Target, a DUF5333 domain-containing protein from Roseobacteraceae: MPEFLHRFSMRKTLWALVLPALWNAVWIPAAQGAPQSDPPVDPRADNPLARDFAYCAGRLSAEAAHREDRELMALKREMQDLLAAVIAPEAAPSYEELRIAGHVSQTELLALSRFSFDTEEAHRAEALAESNIRQCREMLLGG

Starting antibody Fv, with VH and VL each numbered sequentially: VH: QVQLVQSGAEVKKPGSSVKVSCKASGGYFDIFWTHWVRQAPGQGLEWIGRIRPFRGKINYNQKFKGRATITADKSTSTAYMELSSLRSEDTAVYYCARLPHIIFSNDAYWGQGTLVTVSS VL: QIQLTQSPSSLSASVGDRVTITCSASSSVFFIYWYQQKPGKAPKAWIYYATNLASGVPSRFSGSGSGTDYTLTISSLQPEDFATYYCQQRESSSVTFGGGTKVEIK

Computed backbone of the complex, before any changes:
């Protein structure tokens, strides 16, 4: 899969077609022609800690699905619980984008580690994927 | 802005107990780990234990299990460390701390330290 | 419980010298953290995740290593670098510190 990695270097039938569809959806943005009319800023909507929890919930989700690992699934749920404890319910959609970004990013690393023809790239992706999970685990468990 | 403010210095007799407080400001007390670390005069850092008030998670250094008790009061954002059966070798500066976290929360915060002196 | 052994326990060096401090773990750890402590002060976070400098740490400091062997390096020692440096690990639910390395300026 030479040129379709990282939402950028794709991709064959599914990858390329999915990007045009998502790309079209993104290109019909509510932002066209109007001032940015965000909902009222929730004081907790730009919370750095909630961003960490959302990102890690996504990364743990991708890894748990990849490895079919019950312990990782439990850690993902605890990360989601911590996220919910920090944010107002109205802010949840704002952090869902970060959770998705974390999931996609981890999924891309796992794909590289398994399918790259460049052996060094595959090893670096595997190491980075593992490092991401260890960082999330340390944040959650303190170690 | 996060600040950790500890209770004042204490002088104790052997066999008694001490309880050091650590009041946090800046929010998020429930979900951060609060660590307790001590340092005897001229010595290195020694980890005692930690608490994350959200879901009441606590871990102790085995050396202190049975003598150290770490608690938290969510309503006052205050962590406590109580050390019982004090001996002269427990004389140290006791710190509470929030240690560095992942990507968006890389800061560490230490209390000012509480000197506990154990002497007859 | 993972033991961390720092070496040397103390050193004296001149301004401008390259200084290297080592931290050896009794078993493999994923990340090492480094702290700087000056006399009478609480420790400060210095390096996290083995290689990342904490906010405000001068670029003459660097961290490296993996597995059981980690280093903190000062490329050109400055007078304000006089301090004790500690490594730390947090594997499992246990936190340990190294014994510290005291850096003295000649």
């Amino acid at each position: 899969m030479p040129e379709f990695l990282h939402r950028f270097s794709m991709r064959k039938t599914l990858w390329a077609l999915v990007l045009p569809a998502l790309w079209n959806a993104v290109w019909i943005p509510a932002a066209q022609g109007a001032p940015q009319s965000d909902p009222p800023v929730d004081p907790r909507a730009d919370n750095p800690l909630a961003r960490d929890f959302a990102y890690c919930a996504g990364r743990l989700s991708a890894e748990a699905a990849h490895r079919e690992d019950r312990e990782l699934m439990a850690l993902k749920r605890e990360m989601q619980d911590l996220l919910a404890a920090v944010i107002a319910p109205e802010a949840a959609p704002s952090y869902e984008e970060l959770r998705i970004a974390g999931h996609v990013s981890q999924t891309e690393l796992l794909a590289l580690s398994r399918f790259s023809f460049d052996t060094e790239e595959a090893h670096r992706a595997e190491a980075l994927a593992e490092s991401n999970i260890r960082q999330c685990r340390e944040m959650l468990l303190g170690g | 802005q996060v600040q950790l403010v500890q209770s004042g210095a204490e002088v104790k007799k052997p066999g008694s107990s001490v309880k050091v407080s650590c009041k946090a400001s800046g929010g998020y007390f429930d979900i951060f780990w609060t660590h307790w670390v001590r340092q005897a005069p001229g010595q290195g850092l020694e980890w005692i234990g930690r608490i994350r008030p959200f879901r009441g998670k606590i871990n102790y250094n085995q050396k202190f299990k049975g003598r150290a008790t770490i608690t938290a009061d969510k309503s006052t954002s205050t962590a406590y460390m109580e050390l019982s059966s004090l001996r002269s070798e427990d004389t140290a500066v006791y710190y509470c701390a929030r240690l560095p976290h992942i990507i968006f929360s890389n800061d560490a915060y230490w209390g000012q330290g509480t000197l506990v002196t154990v002497s007859s | 419980q993972i033991q961390l052994t720092q070496s040397p326990s103390s050193l004296s060096a001149s301004v401008g010298d390259r200084v290297t401090i080592t931290c050896s773990a009794s078993s493999s750890v994923f990340f090492i953290y480094w702290y700087q402590q000056k006399p009478g002060k609480a420790p400060k976070a210095w390096i996290y995740y083995a290689t990342n400098l904490a906010s405000g740490v001068p670029s003459r400091f660097s961290g490296s290593g993996s597995g059981t062997d980690y280093t903190l390096t000062i490329s050109s020692l400055q007078p304000e670098d006089f301090a004790t440096y500690y490594c730390q690990q947090r594997e499992s639910s246990s936190v340990t510190f190294g014994g510290g390395t005291k850096v003295e300026i000649k």

All structures, and all verdicts on whether a swap strengthened, weakened or maintained binding, were computed rather than measured.

## Variant 1: VH F54M

In CDR-H2 of the starting design, the first parent, VH Phe54 lay against Asp81, Leu82 and Ala85 on a target helix. With methionine in its place, the modelled interface deteriorated sharply. The variant could not be placed reliably on the target, so its contacts were unknown. A flexible, unbranched chain may have been the wrong shape for this patch despite being hydrophobic.

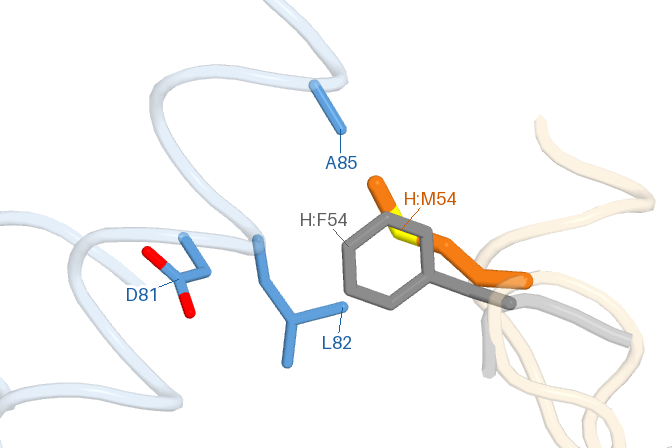
VH F54M laid onto the parent's pose, with the old side chain gray, the new one orange, and target Asp81, Leu82 and Ala85 blue. In every panel, a dashed line is a polar contact in that particular model; the description keeps to bonds found in a majority of the models.

## Variant 2: VL F30Y

This swap added a hydroxyl to VL Phe30, a CDR-L1 residue touching target Glu130, Ser131 and Arg134. Predicted affinity was essentially unchanged, and the parent was retained. Tyrosine touched only Arg134, but the pose shifted, and VH Trp33 and His101 gained hydrogen bonds to the target backbone. Gains and losses probably offset each other.

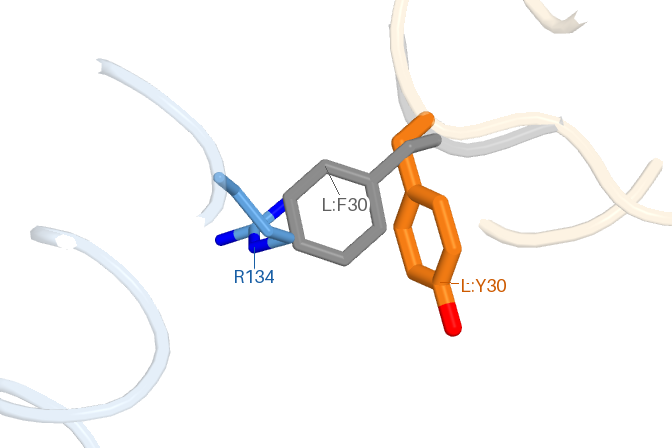
VL F30Y beside target Arg134, with the parent laid onto the new pose.

## Variant 3: VH Y28N

VH Tyr28 in CDR-H1 hydrogen-bonded to target Asn47 and rested against that residue, Leu49 and Val86. The swap to asparagine was expected to reduce affinity greatly, and no dependable pose emerged. Asparagine can form hydrogen bonds, but it likely lacked the reach and nonpolar surface to serve both the polar and hydrophobic parts of this site.

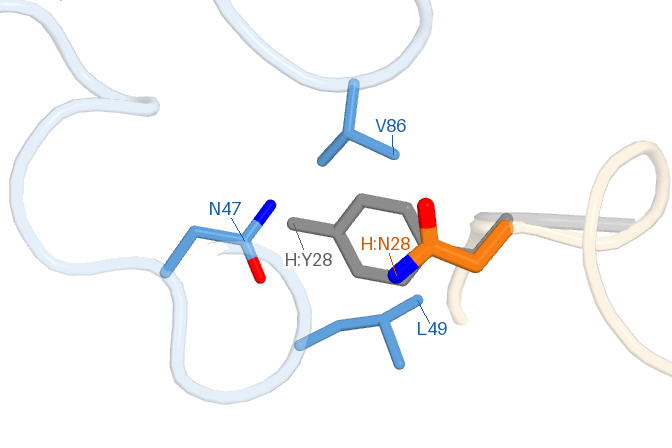
VH Y28N laid onto the parent's pose, near target Asn47, Leu49 and Val86.

## Variant 4: VL F31H

Histidine replaced VL Phe31, whose ring extended from CDR-L1 to target Arg134 and Gln135. The change was computed to be unfavorable. With the binding pose left uncertain, the reason is tentative: the methylene groups of arginine and glutamine offer a nonpolar surface that may suit phenylalanine better than a smaller, more polar ring.

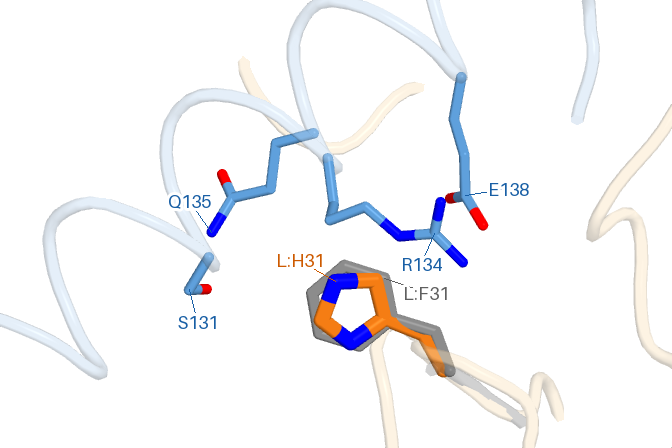
VL F31H laid onto the parent's pose, near target Ser131, Arg134, Gln135 and Glu138.

## Variant 5: VH F104S

In CDR-H3, VH Phe104 contacted target Pro48, Arg51, Asp52 and Tyr55, and its backbone hydrogen-bonded to Asp52. The modelled interface improved with serine, and this variant became the parent.

VH Ser104 kept the backbone bond and added a side-chain hydrogen bond to target Asp52, while VH Ser105 lost its own. The pose shifted, bringing VH Trp33 and His101 against target Gly143 and letting the tryptophan bond to the backbone of target Leu140. A small hydroxyl group is a natural partner for aspartate, and removing the ring may also have let the antibody settle better.

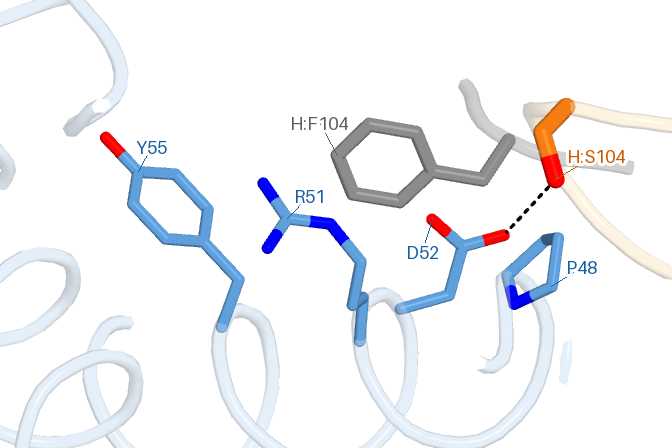
VH F104S with target Pro48, Arg51, Asp52 and Tyr55.

## Variant 6: VL R90N

VL Arg90 in CDR-L3 only grazed target Glu138 and Gly142. Exchanging it for asparagine was expected to hurt binding. Although the amide hydrogen-bonded to Glu138, CDR-H3 contacts rearranged and VL Phe30 lost touch with target Glu130. The new bond perhaps failed to repay the loss of positive charge near an acidic residue.

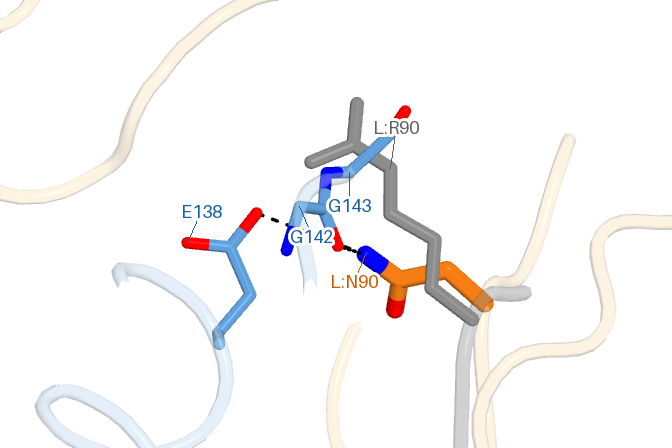
VL R90N with target Glu138, Gly142 and Gly143.

## Variant 7: VH H101L

Leucine was substituted for VH His101 of CDR-H3, which touched target Gly143 and hydrogen-bonded to its backbone. The swap was computed to be roughly neutral and was not carried forward. Leucine preserved the contact without the hydrogen bond, suggesting that this bond contributed little.

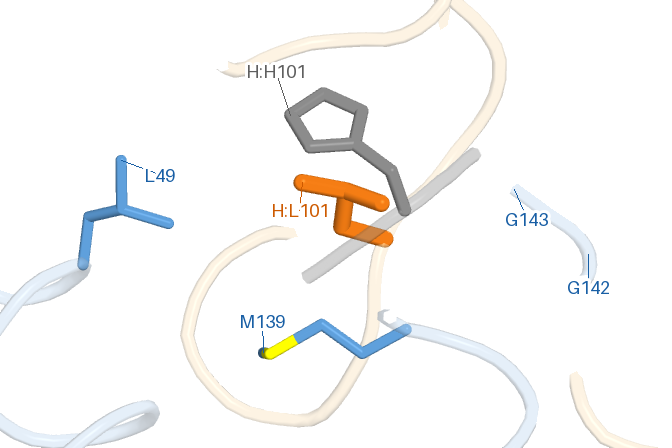
VH H101L with target Leu49, Met139, Gly142 and Gly143.

## Variant 8: VH F54L

VH Phe54, still lying against target Asp81, Leu82 and Ala85, was changed to leucine. Expected affinity stayed about level, so phenylalanine remained. Leucine covered the same residues, although VH Tyr28 lost its hydrogen bond and some CDR-H3 contacts changed. Set beside the methionine result, this suggested that the patch needed a well-fitting hydrophobic shape, which either a ring or a branched chain could supply.

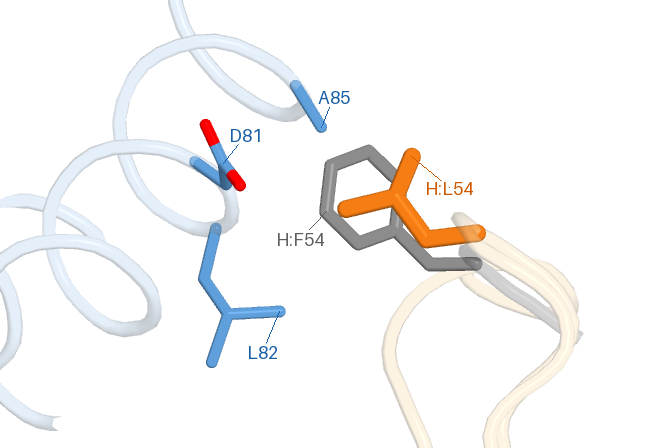
VH F54L with target Asp81, Leu82 and Ala85.

## Variant 9: VH R52N

VH Arg52 in CDR-H2 formed a salt bridge with target Glu78. Asparagine here was computed to be highly unfavorable. It made no lasting target contact, and its neighbors reorganized: VH Arg55 left target Asp81 for Glu78 and Leu140, while VH Lys57 lost its bridge to Glu78. Removing the long, charged side chain apparently disturbed a wider electrostatic network.

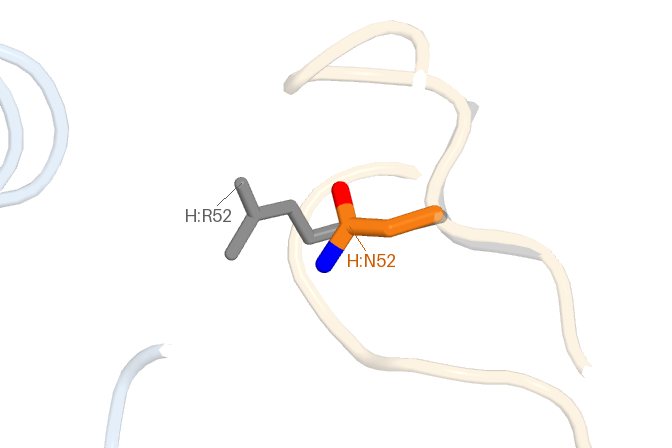
VH R52N with the parent laid onto the new pose and no target residue near enough to draw.

## Variant 10: VH I31V

This swap trimmed one carbon from VH Ile31 in CDR-H1, which sat against target Phe53, Leu82 and Val86. It was expected to enhance affinity, and the new parent carried VH I31V + F104S. Valine met the same hydrophobic residues, while VH Ile102 lost its contact with target Leu49. The contacts did not explain the gain, though the smaller side chain may have fitted with less strain.

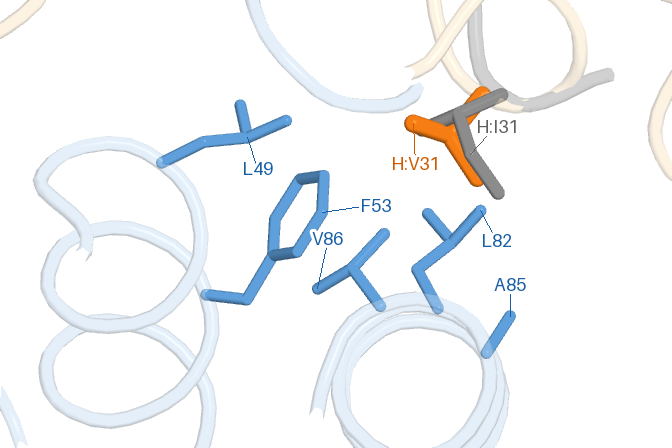
VH I31V with target Leu49, Phe53, Leu82, Ala85 and Val86.

## Variant 11: VH S105E

Glutamate replaced VH Ser105, a CDR-H3 residue with no persistent target contact in this parent. The modelled interface fared about the same, and the swap was set aside. Glutamate merely brushed target Pro48, with minor contact changes nearby in the loop. The position was probably too peripheral for the added charge to matter.

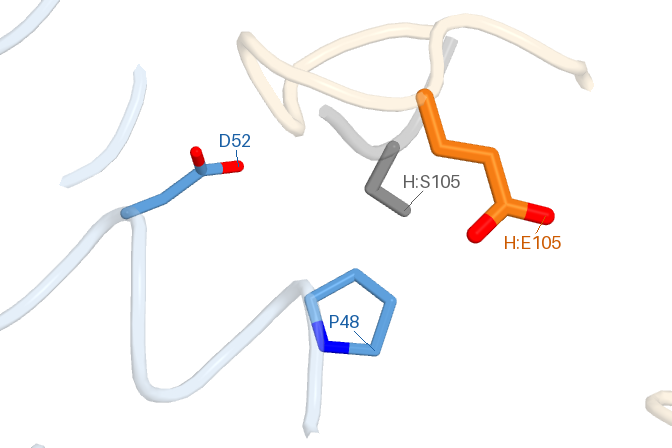
VH S105E with target Pro48 and Asp52.

## Variant 12: VH W33Y

VH Trp33 in CDR-H1 spanned target Leu141, Gly142 and Gly143 and hydrogen-bonded to the backbone of Leu140. When it became tyrosine, the modelled interface deteriorated. The hydrogen bond survived, but packing shrank to Gly143 alone. Glycines leave the backbone accessible to a broad, flat ring, and the lost coverage seemingly outweighed a new salt bridge between VL Arg90 and target Glu138.

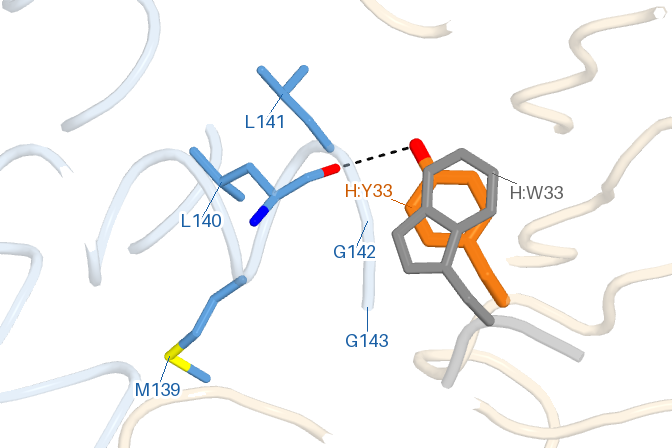
VH W33Y with target Met139, Leu140, Leu141, Gly142 and Gly143.

## Variant 13: VH R55N

Asparagine took the place of VH Arg55, a CDR-H2 residue that lay against target Asp81 and formed a salt bridge with it. This was expected to reduce affinity. The new residue hydrogen-bonded to target Glu78 instead, and VH Val31 lost contact with target Phe53. Although VL Arg90 gained a bridge to target Glu138, a neutral amide was likely a poorer match for this acidic stretch.

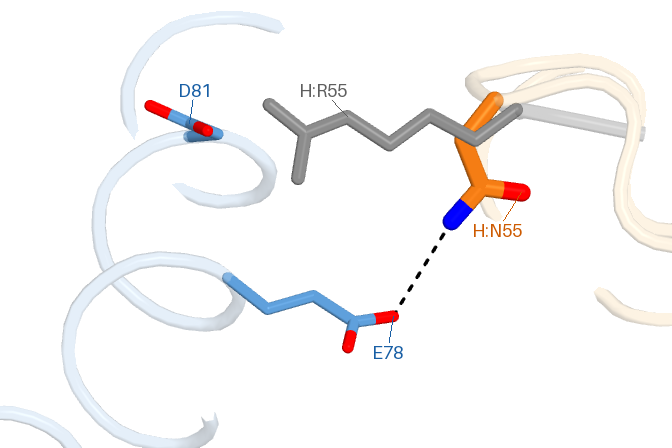
VH R55N with target Glu78 and Asp81.

## Variant 14: VH R52M

In the current parent, VH Arg52 paired with target Glu78, touched Leu82 and hydrogen-bonded to the backbone of Leu140. Swapping it for methionine was computed to be unfavorable. Methionine only skimmed target Leu82, Met139 and Leu140, and VH Trp33 also lost its bond to Leu140. Neither a short polar residue nor a long nonpolar one had matched arginine, implying a need for both reach and a charged, hydrogen-bonding tip.

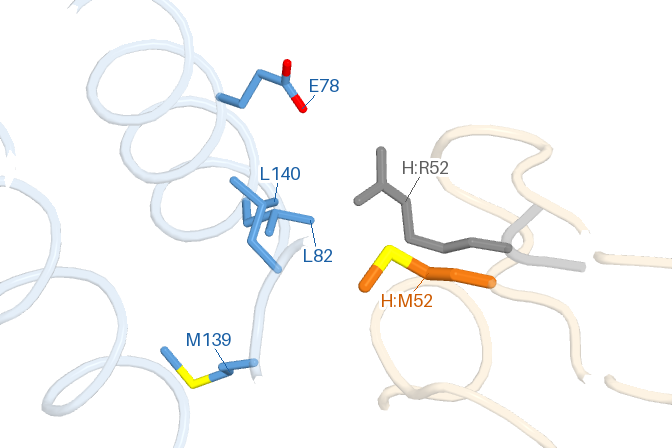
VH R52M with target Glu78, Leu82, Met139 and Leu140.

## Variant 15: VL F31N

VL Phe31, resting on target Arg134 and Gln135, was changed to asparagine. The swap was expected to hurt binding. Those contacts disappeared, leaving only a glancing approach to target Glu138. As with histidine, a smaller and more polar side chain seemed unable to replace the phenyl ring's packing.

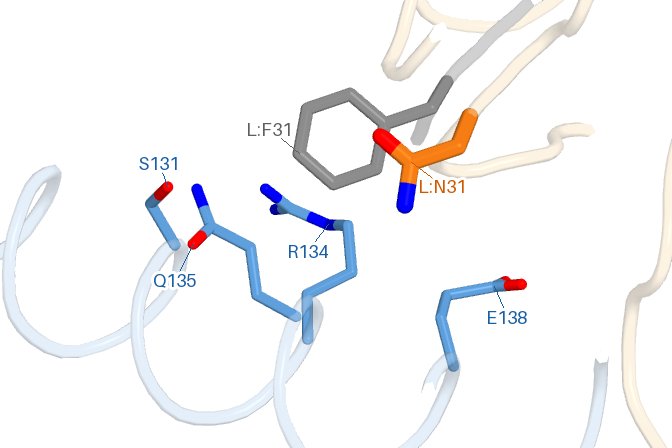
VL F31N with target Ser131, Arg134, Gln135 and Glu138.

## Variant 16: VL Y49N

In CDR-L2, VL Tyr49 leaned against target Gln135. The modelled interface deteriorated on replacing it with asparagine. The shorter residue held no stable contact, probably because it could not span the gap, and a new salt bridge from VL Arg90 to target Glu138 did not compensate.

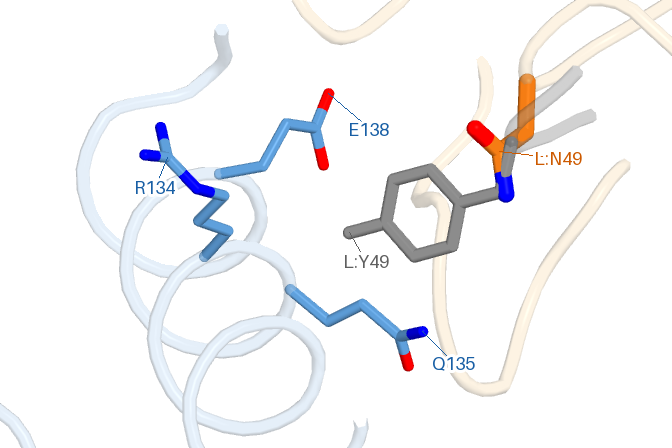
VL Y49N with target Arg134, Gln135 and Glu138.

## Variant 17: VL Y49V

The same VL Tyr49, in contact with target Gln135, was swapped for valine. A large reduction in affinity was predicted. Valine also failed to engage the target, and this time the pose shifted. Despite some new contacts elsewhere, VH Val31 left target Phe53 and VH Ser104 lost its side-chain bond to target Asp52. Hydrophobicity alone was apparently no substitute for the ring's reach, which may have helped orient the whole Fv.

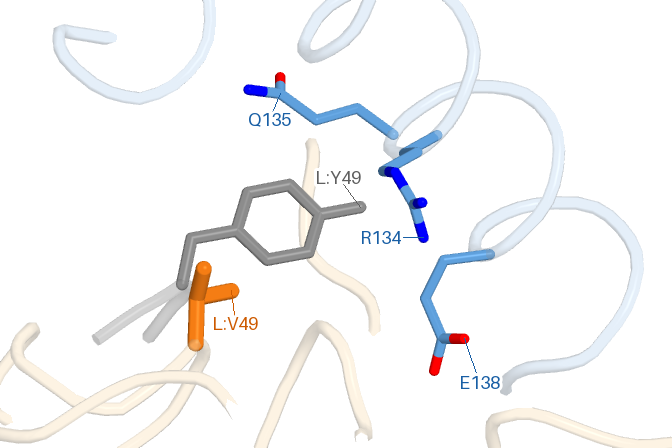
VL Y49V with target Arg134, Gln135 and Glu138.

## The resulting design

The best design overall carried VH I31V + F104S: VH: QVQLVQSGAEVKKPGSSVKVSCKASGGYFDVFWTHWVRQAPGQGLEWIGRIRPFRGKINYNQKFKGRATITADKSTSTAYMELSSLRSEDTAVYYCARLPHIISSNDAYWGQGTLVTVSS VL: QIQLTQSPSSLSASVGDRVTITCSASSSVFFIYWYQQKPGKAPKAWIYYATNLASGVPSRFSGSGSGTDYTLTISSLQPEDFATYYCQQRESSSVTFGGGTKVEIK

Together, these swaps were expected to enhance affinity greatly over the starting design, although the interface was predicted with only moderate confidence.

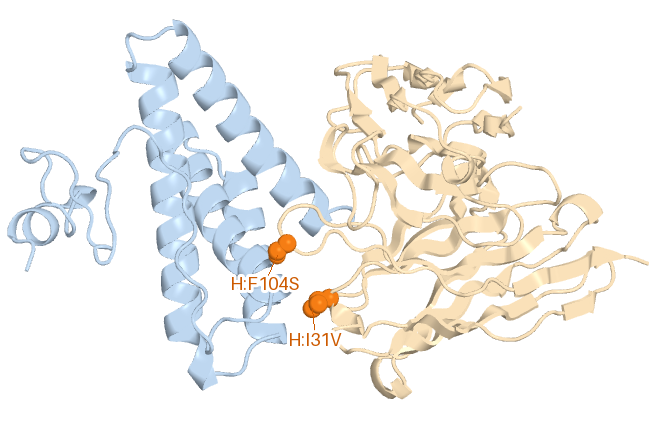
The final complex, with the target pale blue, the antibody pale orange, and the side chains changed by VH I31V + F104S as orange spheres.

## What the target asks of a binder

The predictions favored arginine at VH 52 and 55, facing target Glu78 and Asp81, and at VL 90, near target Glu138. They also favored large aromatic residues at several sites: VH Tyr28 against target Asn47, Leu49 and Val86; VH Trp33 over target Leu141 to Gly143; and VL Phe31 and Tyr49 along the target helix bearing Arg134 and Gln135.

Smaller residues were preferred at VH 31, where valine met the hydrophobic patch around target Phe53, and at VH 104, where serine bonded to target Asp52. VH 54 accepted phenylalanine or leucine, and VL 30, VH 101 and VH 105 each tolerated the one alternative tried.

The changes to avoid, by these predictions, were neutralizing the arginines, shrinking the favored aromatic residues and placing methionine at VH 54. A new hydrogen bond or salt bridge was not enough when it came at the cost of one of those charges or rings.